# Changing a minibinder against an Azospirillum SRPBCC family protein

The target was an SRPBCC family protein from Azospirillum.

Target sequence: MRKLFAATAALLLTAAPALAAPAKATKSTQVTESVRLSVPVDQVWPSVGPFCGLSDWHPAVEKCELRQDAKGQLRLITVKGGGVIEERLLSASDTQHRITYSILSSLLPVKDYTATLSATPSGKGTKLVWTARFTPNGASEAEAKKVISGIFTSGFDGLKQRLGAQ

Starting binder: SKEREERKDKLAKILREKVKAKGIPPSYQQQLLLDLLKSDEDDEDELLKEIDEDVDEAYEEYKEYKKEEQQ

In silico complex, binder last:
Amino acid sequence: MRKLFAATAALLLTAAPALAAPAKATKSTQVTESVRLSVPVDQVWPSVGPFCGLSDWHPAVEKCELRQDAKGQLRLITVKGGGVIEERLLSASDTQHRITYSILSSLLPVKDYTATLSATPSGKGTKLVWTARFTPNGASEAEAKKVISGIFTSGFDGLKQRLGAQ
Amino acid sequence: SKEREERKDKLAKILREKVKAKGIPPSYQQQLLLDLLKSDEDDEDELLKEIDEDVDEAYEEYKEYKKEEQQ
Repeated sequence: MRKLFAATAALLLTAAPALAAPAKATKSTQVTESVRLSVPVDQVWPSVGPFCGLSDWHPAVEKCELRQDAKGQLRLITVKGGGVIEERLLSASDTQHRITYSILSSLLPVKDYTATLSATPSGKGTKLVWTARFTPNGASEAEAKKVISGIFTSGFDGLKQRLGAQ
Repeated sequence: SKEREERKDKLAKILREKVKAKGIPPSYQQQLLLDLLKSDEDDEDELLKEIDEDVDEAYEEYKEYKKEEQQ
């Protein structure tokens, strides 16, 4: 006759380590600005298409310098008052009038930033569209969007002045 | 004009130093720079007054951002 000892299974309650609360999540956002210029695209794109052309039309830019590395072309933008924005050219088409770029480093309140600047015919003139997608960084979403929107609209104002406000 | 551009270049550096002195993150400088560049004022003293007002406003916005971040 086998004596079966009923082993009472002691339930070991181990305290699971408390998971750290996740850092406050920030989501990507988008800014789009557009302007209509009264001159045809082929008169606009020579100013816009060259990657360092913005030093000639954007009022916040002190200088722009092209660089090349193993990953392709990038620009170093010196901002008035100091600071450098480093940007990677992702794609460019002079026939479709579109450039796409990302920020590699900046003091702007953004991360994971990608933008496209494009031109299309609009009547006898040109519609420029500048769109950025990014995650706010070090500022509220509203403040980060205001900064990026202001950079785009200031650039469009500079283009109008350069092209004779046509 | 060359004189207007040189004045705004000088004032942009002063703006940077005022932002730094207030302890405001340098990301706030960019909006204030854009505001300086859009100003039609040619008098340097009036531009400095505008800069001081804008820096004070940015400081209040930054304080509000910090309060909301901590809630």

All structures and binding outcomes here were predicted by computer, not measured.

## Round 1: E5K+R16D+Q30E+L37A

Binder E5 formed a salt bridge with target K80, and binder R16 hydrogen-bonded to the backbone of target G82. Binder Q30 lay against target L108, V147 and I151, and binder L37 against target A60 and K80.

In this mutant, predicted target binding was greatly diminished, and the starting design stayed the baseline. No reliable complex emerged. Two charge reversals, an acid among hydrophobic residues and a shortened leucine could each have contributed.

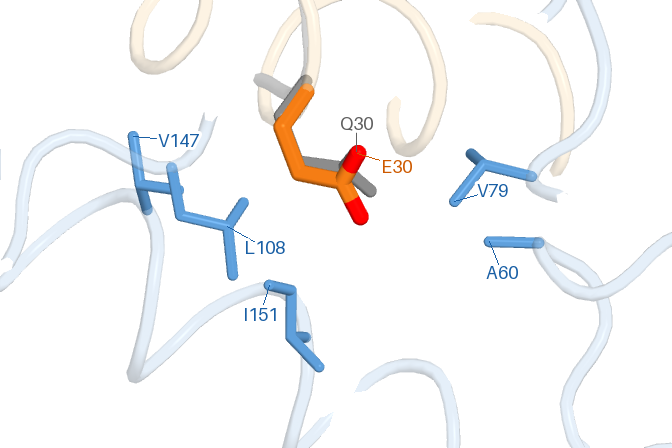
Q30E overlaid on the earlier pose, with the old side chain gray, the new one orange, and target A60, V79, L108, V147 and I151 blue. These views use one predicted model apiece and draw its polar contacts as dashes; the text follows the consensus of the predictions, so the two can differ.

## Round 2: R16Y

R16, on binder helix 1, both touched target G82 and hydrogen-bonded to its backbone. Relative to the baseline, R16Y made a poorer predicted binder and was dropped.

The tyrosine rested on target G81 without the hydrogen bond. A glycine loop offers mostly backbone, which probably suited a long, flexible donor better than a stiff ring.

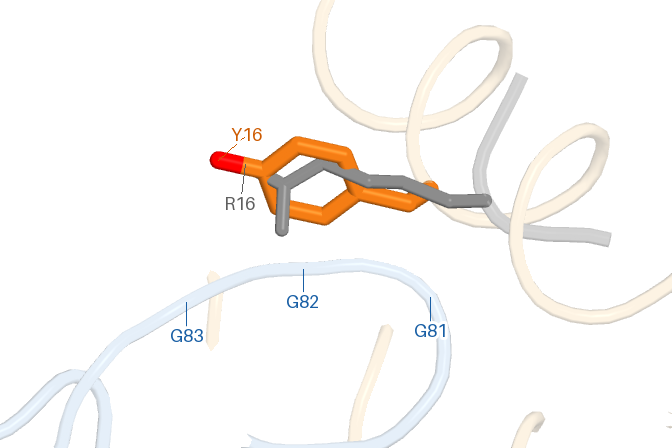
R16Y beside target G81, G82 and G83.

## Round 3: R16K+Q31L+L34V+E61Y

Binder R16 held target G82, binder Q31 touched target K146, and binder L34 covered target G150 and I151. Binder E61 sat near the like-charged target E143.

In this variant, predicted recognition of the target was far poorer, and the baseline stood. The binder could not be placed with confidence. Lysine and valine may have lacked the reach of the residues they replaced, but neither was tested alone.

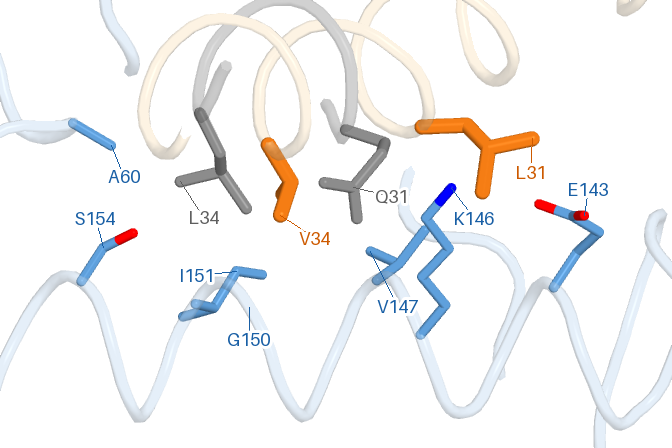
L34V and Q31L with target K146, V147, G150 and I151.

## Round 4: D9H+R16S+L33S+Y65F

Binder D9 and L33 both met target K80, the first through a salt bridge. Binder R16 bonded to target G82, and binder Y65 lay along target G138, A139 and S140.

Computed binding fell sharply in this mutant, which was discarded. It had no dependable bound arrangement. Three of the changes altered contacts with the same target loop, so a loosened grip there was a plausible cause.

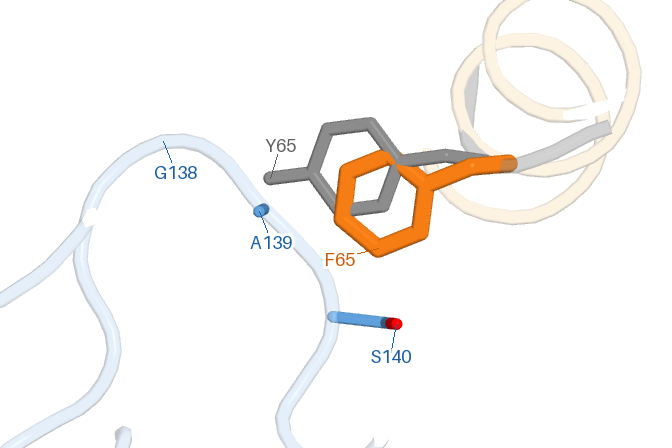
Y65F superimposed on the earlier pose, near target G138, A139 and S140.

## Round 5: E69F

E69, near the end of binder helix 3, only grazed target K24. Compared with the baseline, E69F gave a far poorer predicted binder and was not kept.

Its position on the target was uncertain. Losing so marginal a contact did not explain so large a drop.

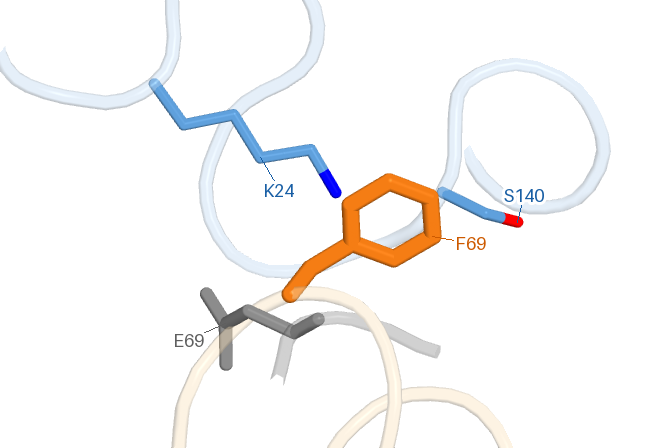
E69F laid over the earlier pose, with target K24 and S140.

## Round 6: V19M

V19, on binder helix 1, had no consistent contact with the target. With V19M, modelled recognition was much poorer, so valine stayed.

No trustworthy complex was predicted, and the contacts offered no explanation. The longer side chain might have disturbed how the binder's own helices fitted together.

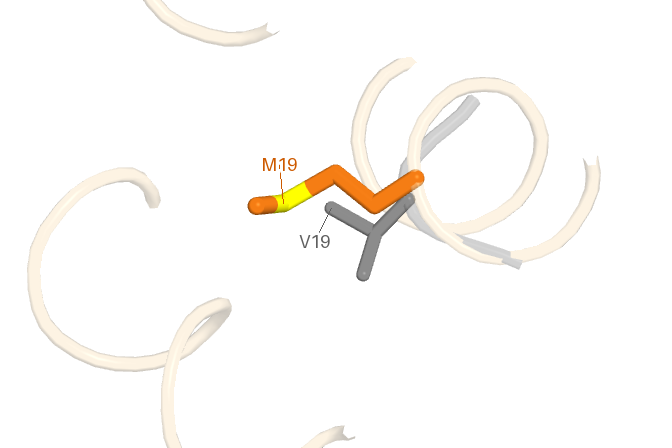
V19M, with no target residue near enough to draw.

## Round 7: Q30N

Q30 reached from binder helix 2 to target L108, V147 and I151. In the Q30N mutant, expected binding was severely diminished, and the baseline was unchanged.

The binder no longer settled into a clear position. Asparagine keeps the amide but is one methylene shorter, so it probably offered this hydrophobic patch less reach and less nonpolar surface.

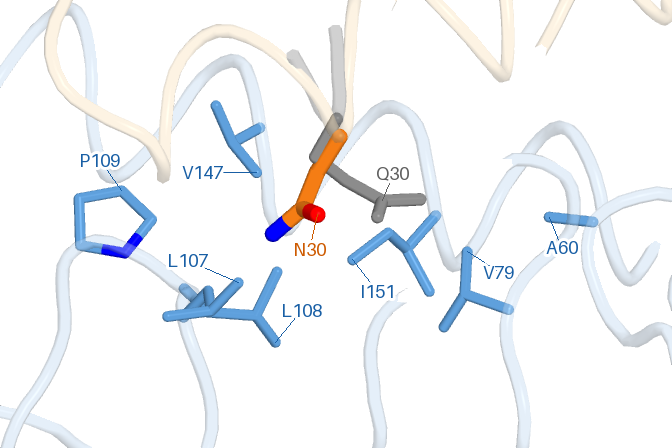
Q30N overlaid on the earlier pose, among target V79, L108, V147 and I151.

## Round 8: Q29K

Q29, on binder helix 2, lightly brushed target K80, G81 and G82. Against the baseline, Q29K was predicted to make a much poorer binder, and it was set aside.

There was no reliable structure to inspect. A positive charge near target K80 and binder R16 may have been unfavorable, though the light contacts alone did not account for the loss.

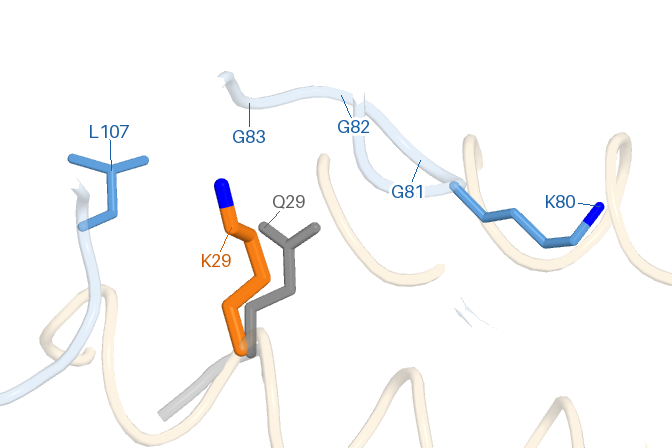
Q29K placed on the earlier pose, near target K80, G81, G82 and L107.

## Round 9: L33W

L33, on binder helix 2, leaned on target K80. In the L33W variant, computed recognition was far poorer, and leucine was retained.

The docking became uncertain. Leucine can lie snugly along the hydrocarbon part of a lysine, whereas tryptophan may have been too bulky to let the helix approach.

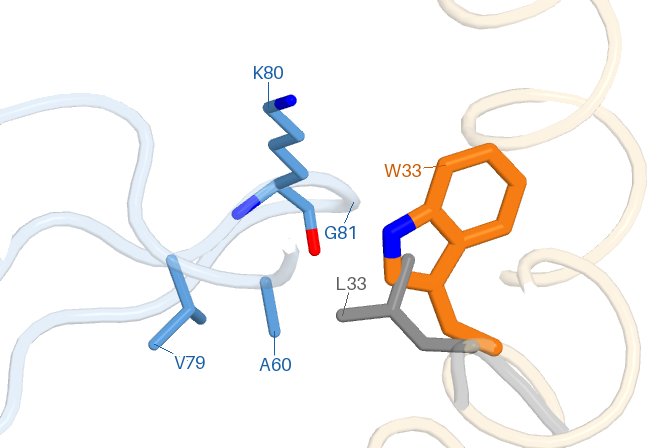
L33W with target A60, V79, K80 and G81.

## Round 10: Q30M

Binder Q30 held its polar side chain against target L108, V147 and I151. In the Q30M mutant, predicted binding was greatly enhanced, and this design became the baseline.

Methionine kept those contacts and added target V79. Elsewhere, binder K13 met target G81, and binder S27 gained a backbone-to-backbone hydrogen bond with target L107, although binder D9 came near the like-charged target E62. Methionine is unbranched and about as long as glutamine, but nonpolar. It likely fitted the patch without the cost of stripping water from an amide.

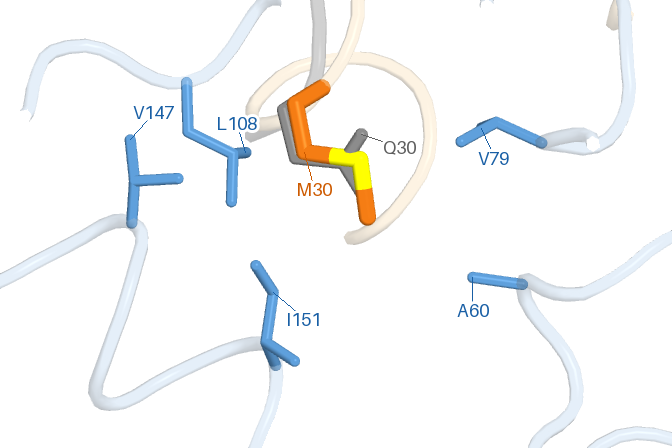
Q30M among target A60, V79, L108, V147 and I151.

## Round 11: R16E+Q29L+M30Y+L33A

In the new baseline, binder R16 and Q29 both hydrogen-bonded to the backbone of target G82. Binder M30 occupied the hydrophobic patch, and binder L33 touched target A60 and K80.

Relative to that baseline, the combination made a far poorer predicted binder and was rejected. No convincing complex formed. Neither glutamate nor leucine can donate a side-chain hydrogen bond, and tyrosine may have fitted the patch badly, but the effects could not be separated.

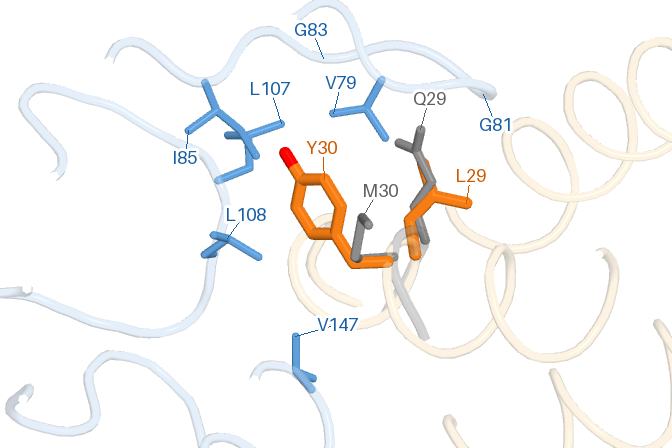
M30Y and Q29L with target V79, G81, L107, L108 and V147.

## Round 12: Y28I+L34I+E61K+Y65F

Binder Y28 hydrogen-bonded to target E143, with binder E61 nearby. Binder L34 covered target G150 and I151, and binder Y65 spanned target G138 to S140.

Predicted recognition was much poorer in this variant, so the baseline held. Binder I28 and K61 made no lasting target contact, meaning the charge reversal produced no salt bridge. Binder I34 kept leucine's partners, while binder F65 lost target S140.

Binder K38 gained a hydrogen bond to target T153, and binder D9 no longer sat near target E62. However, binder K13 lost its contact with target G81, and binder Q29 its bond to target G82. These distant effects suggested that the whole binder had shifted.

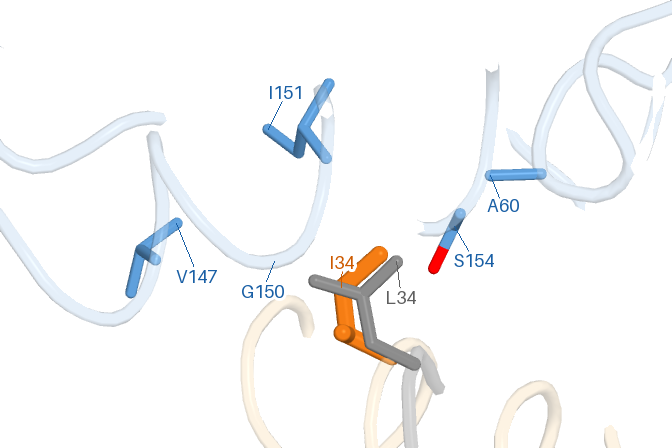
L34I beside target A60, V147, G150, I151 and S154.

## Round 13: Q31N

Q31, on binder helix 2, rested against target K146. In the Q31N mutant, predicted binding was roughly preserved, and the baseline kept glutamine.

The asparagine touched target K146 and V147, while binder S27 and M30 picked up target L108 and L107, respectively. Binder Y28 traded its hydrogen bond to target E143 for simple contact, and binder L33 lost target A60. The gains and losses seemed to cancel.

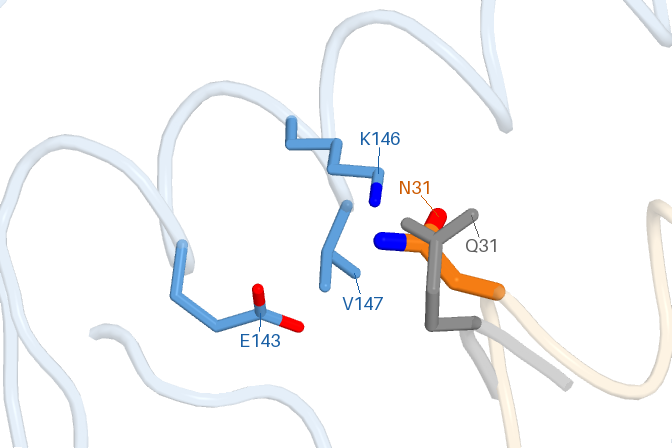
Q31N with target E143, K146 and V147.

## Round 14: D9E+S27N+L34F+L37I

Binder D9 formed a salt bridge with target K80, and binder S27 met target P109 and the L107 backbone. Binder L34 covered target G150 and I151, and binder L37 covered target P59 and A60.

Compared with the baseline, these changes made a poorer predicted binder and were not carried forward. Binder E9 lost the salt bridge but stayed near target E62. Binder N27, F34 and I37 kept the old contacts, with N27 adding target L108, and binder M30 exchanged target I151 for L107. The lost bridge or the altered methionine fit may have been responsible.

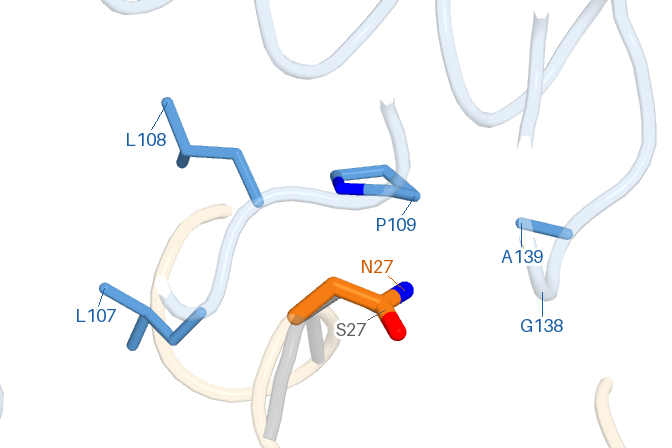
S27N near target L107, L108 and P109, with the old binder laid onto the new pose.

## Round 15: Q29L+M30W+L34W+E61Y

Binder Q29 bonded to target G82 and touched target L107. Binder M30 and L34 both met target I151 in the hydrophobic patch, and binder E61 neighbored target E143.

Modelled recognition was far poorer in this variant, leaving the baseline in place. No bound position could be trusted. Two tryptophans one helical turn apart plausibly overcrowded the interface, though neither was isolated.

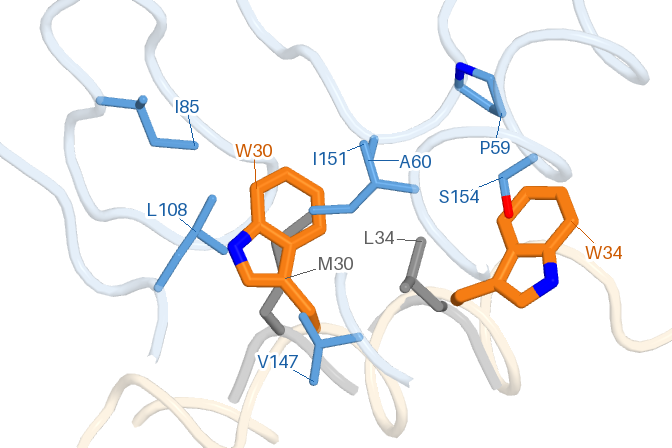
M30W and L34W overlaid on the earlier pose, with target A60, L108, V147 and I151.

## Round 16: K10R+P26S+S27K+E61V

Binder K10 had no persistent target contact, and binder P26 only skimmed target L107. Binder S27 touched target P109 and shared a backbone hydrogen bond with target L107. Binder E61 sat close to target E143.

Predicted binding was enhanced in this mutant, and all four changes joined Q30M in the baseline. Binder R10 and S26 were no more engaged than their predecessors. Binder K27 lost the backbone bond but lay against target P109 and G138. Binder V61 contacted target E143, to which binder Y28 no longer hydrogen-bonded.

Relief of repulsion between two acids and the longer reach of lysine were both reasonable explanations, but no single change could be credited.

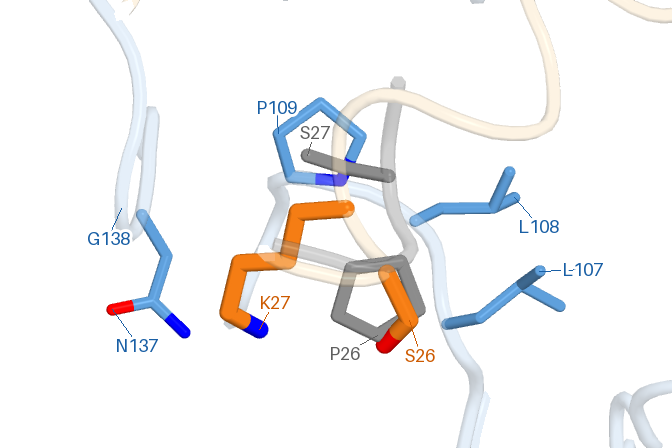
S27K and P26S with target L107, L108, P109, N137 and G138.

## Round 17: R16Q+M30A+L33A+L37T

Binder R16 bonded to target G82, and binder M30 met target V79, L108, V147 and I151. Binder L33 and L37 together covered target P59, A60 and K80.

Relative to the updated baseline, this set made a much poorer predicted binder and was dropped. It yielded no well-defined complex. Shrinking three side chains on one face of helix 2 probably removed much of its hydrophobic contact surface.

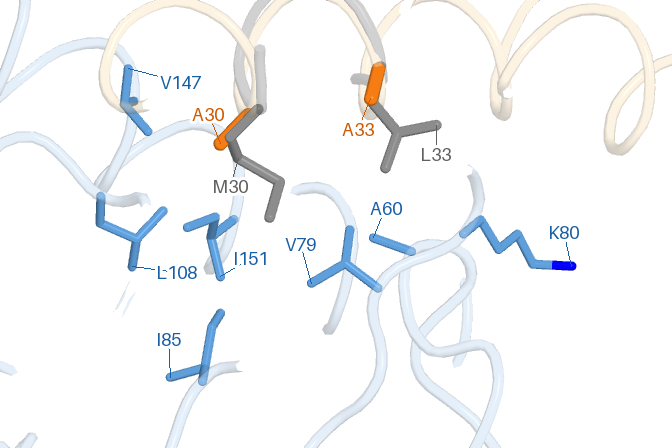
M30A and L33A superimposed on the earlier pose, with target A60, V79, K80, L108 and I151.

## Round 18: K27Q+M30I+Q31T+K38I

Binder K27 touched target P109 and G138, binder M30 filled the hydrophobic patch, and binder Q31 met target K146. Binder K38 had no regular partner on the target.

In this variant, expected recognition was far poorer, and the baseline remained. Binder Q27 kept only target P109, and binder I30 gained target L107 but lost target V147. Binder T31 merely brushed that valine, and binder I38 made no stable contact. Branching close to the backbone at positions 30 and 31 may have suited both the helix and the patch less well, though these changes were not tested separately.

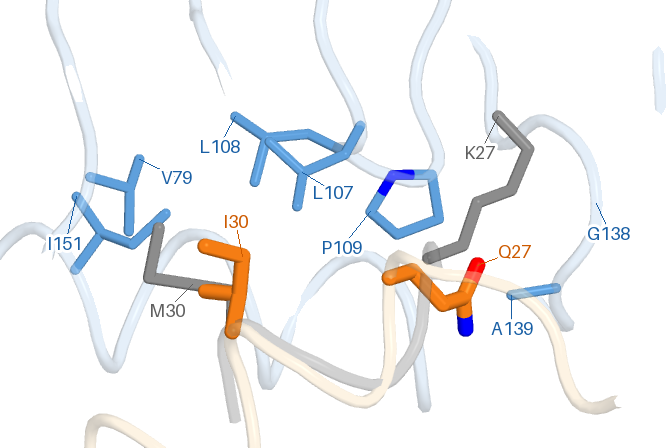
M30I and K27Q with target V79, L107, L108, P109, G138 and I151.

## The resulting design and what the target favored

The best design was the one from round 16, carrying K10R+P26S+S27K+Q30M+E61V. It was predicted to bind far better than the start, with a confidently modelled interface.

Final binder: SKEREERKDRLAKILREKVKAKGIPSKYQMQLLLDLLKSDEDDEDELLKEIDEDVDEAYEVYKEYKKEEQQ

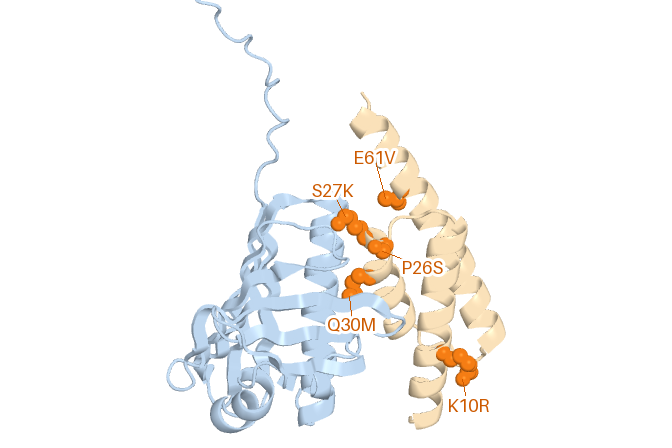
The whole final complex, with the target pale blue, the binder pale orange and the side chains that differ from the start as orange spheres.

Above all, the predictions favored a long, flexible, nonpolar side chain at binder position 30, facing target V79, L108, V147 and I151. Methionine there was the only single change that improved predicted binding. Asparagine did much worse, as did combinations containing glutamate, alanine, isoleucine or an aromatic residue. Along the same helix, the predictions favored keeping leucines at 33, 34 and 37, although only position 33 was tested alone.

Around that core, the favored design had hydrogen-bond donors at binder 16 and 29 for the target G82 backbone, and aspartate at binder 9 for target K80. Binder K27, Y28 and Y65 covered target P109 and the G138 to S140 loop, while uncharged binder V61 met target E143. Support for those last four came only from combined changes.

The predictions argued against crowding or shrinking the hydrophobic face of helix 2, giving up polar contacts with the target's K80 to G82 loop, or putting lysine at binder 29. They also favored leaving binder V19 and E69 alone, even though neither made much contact with the target.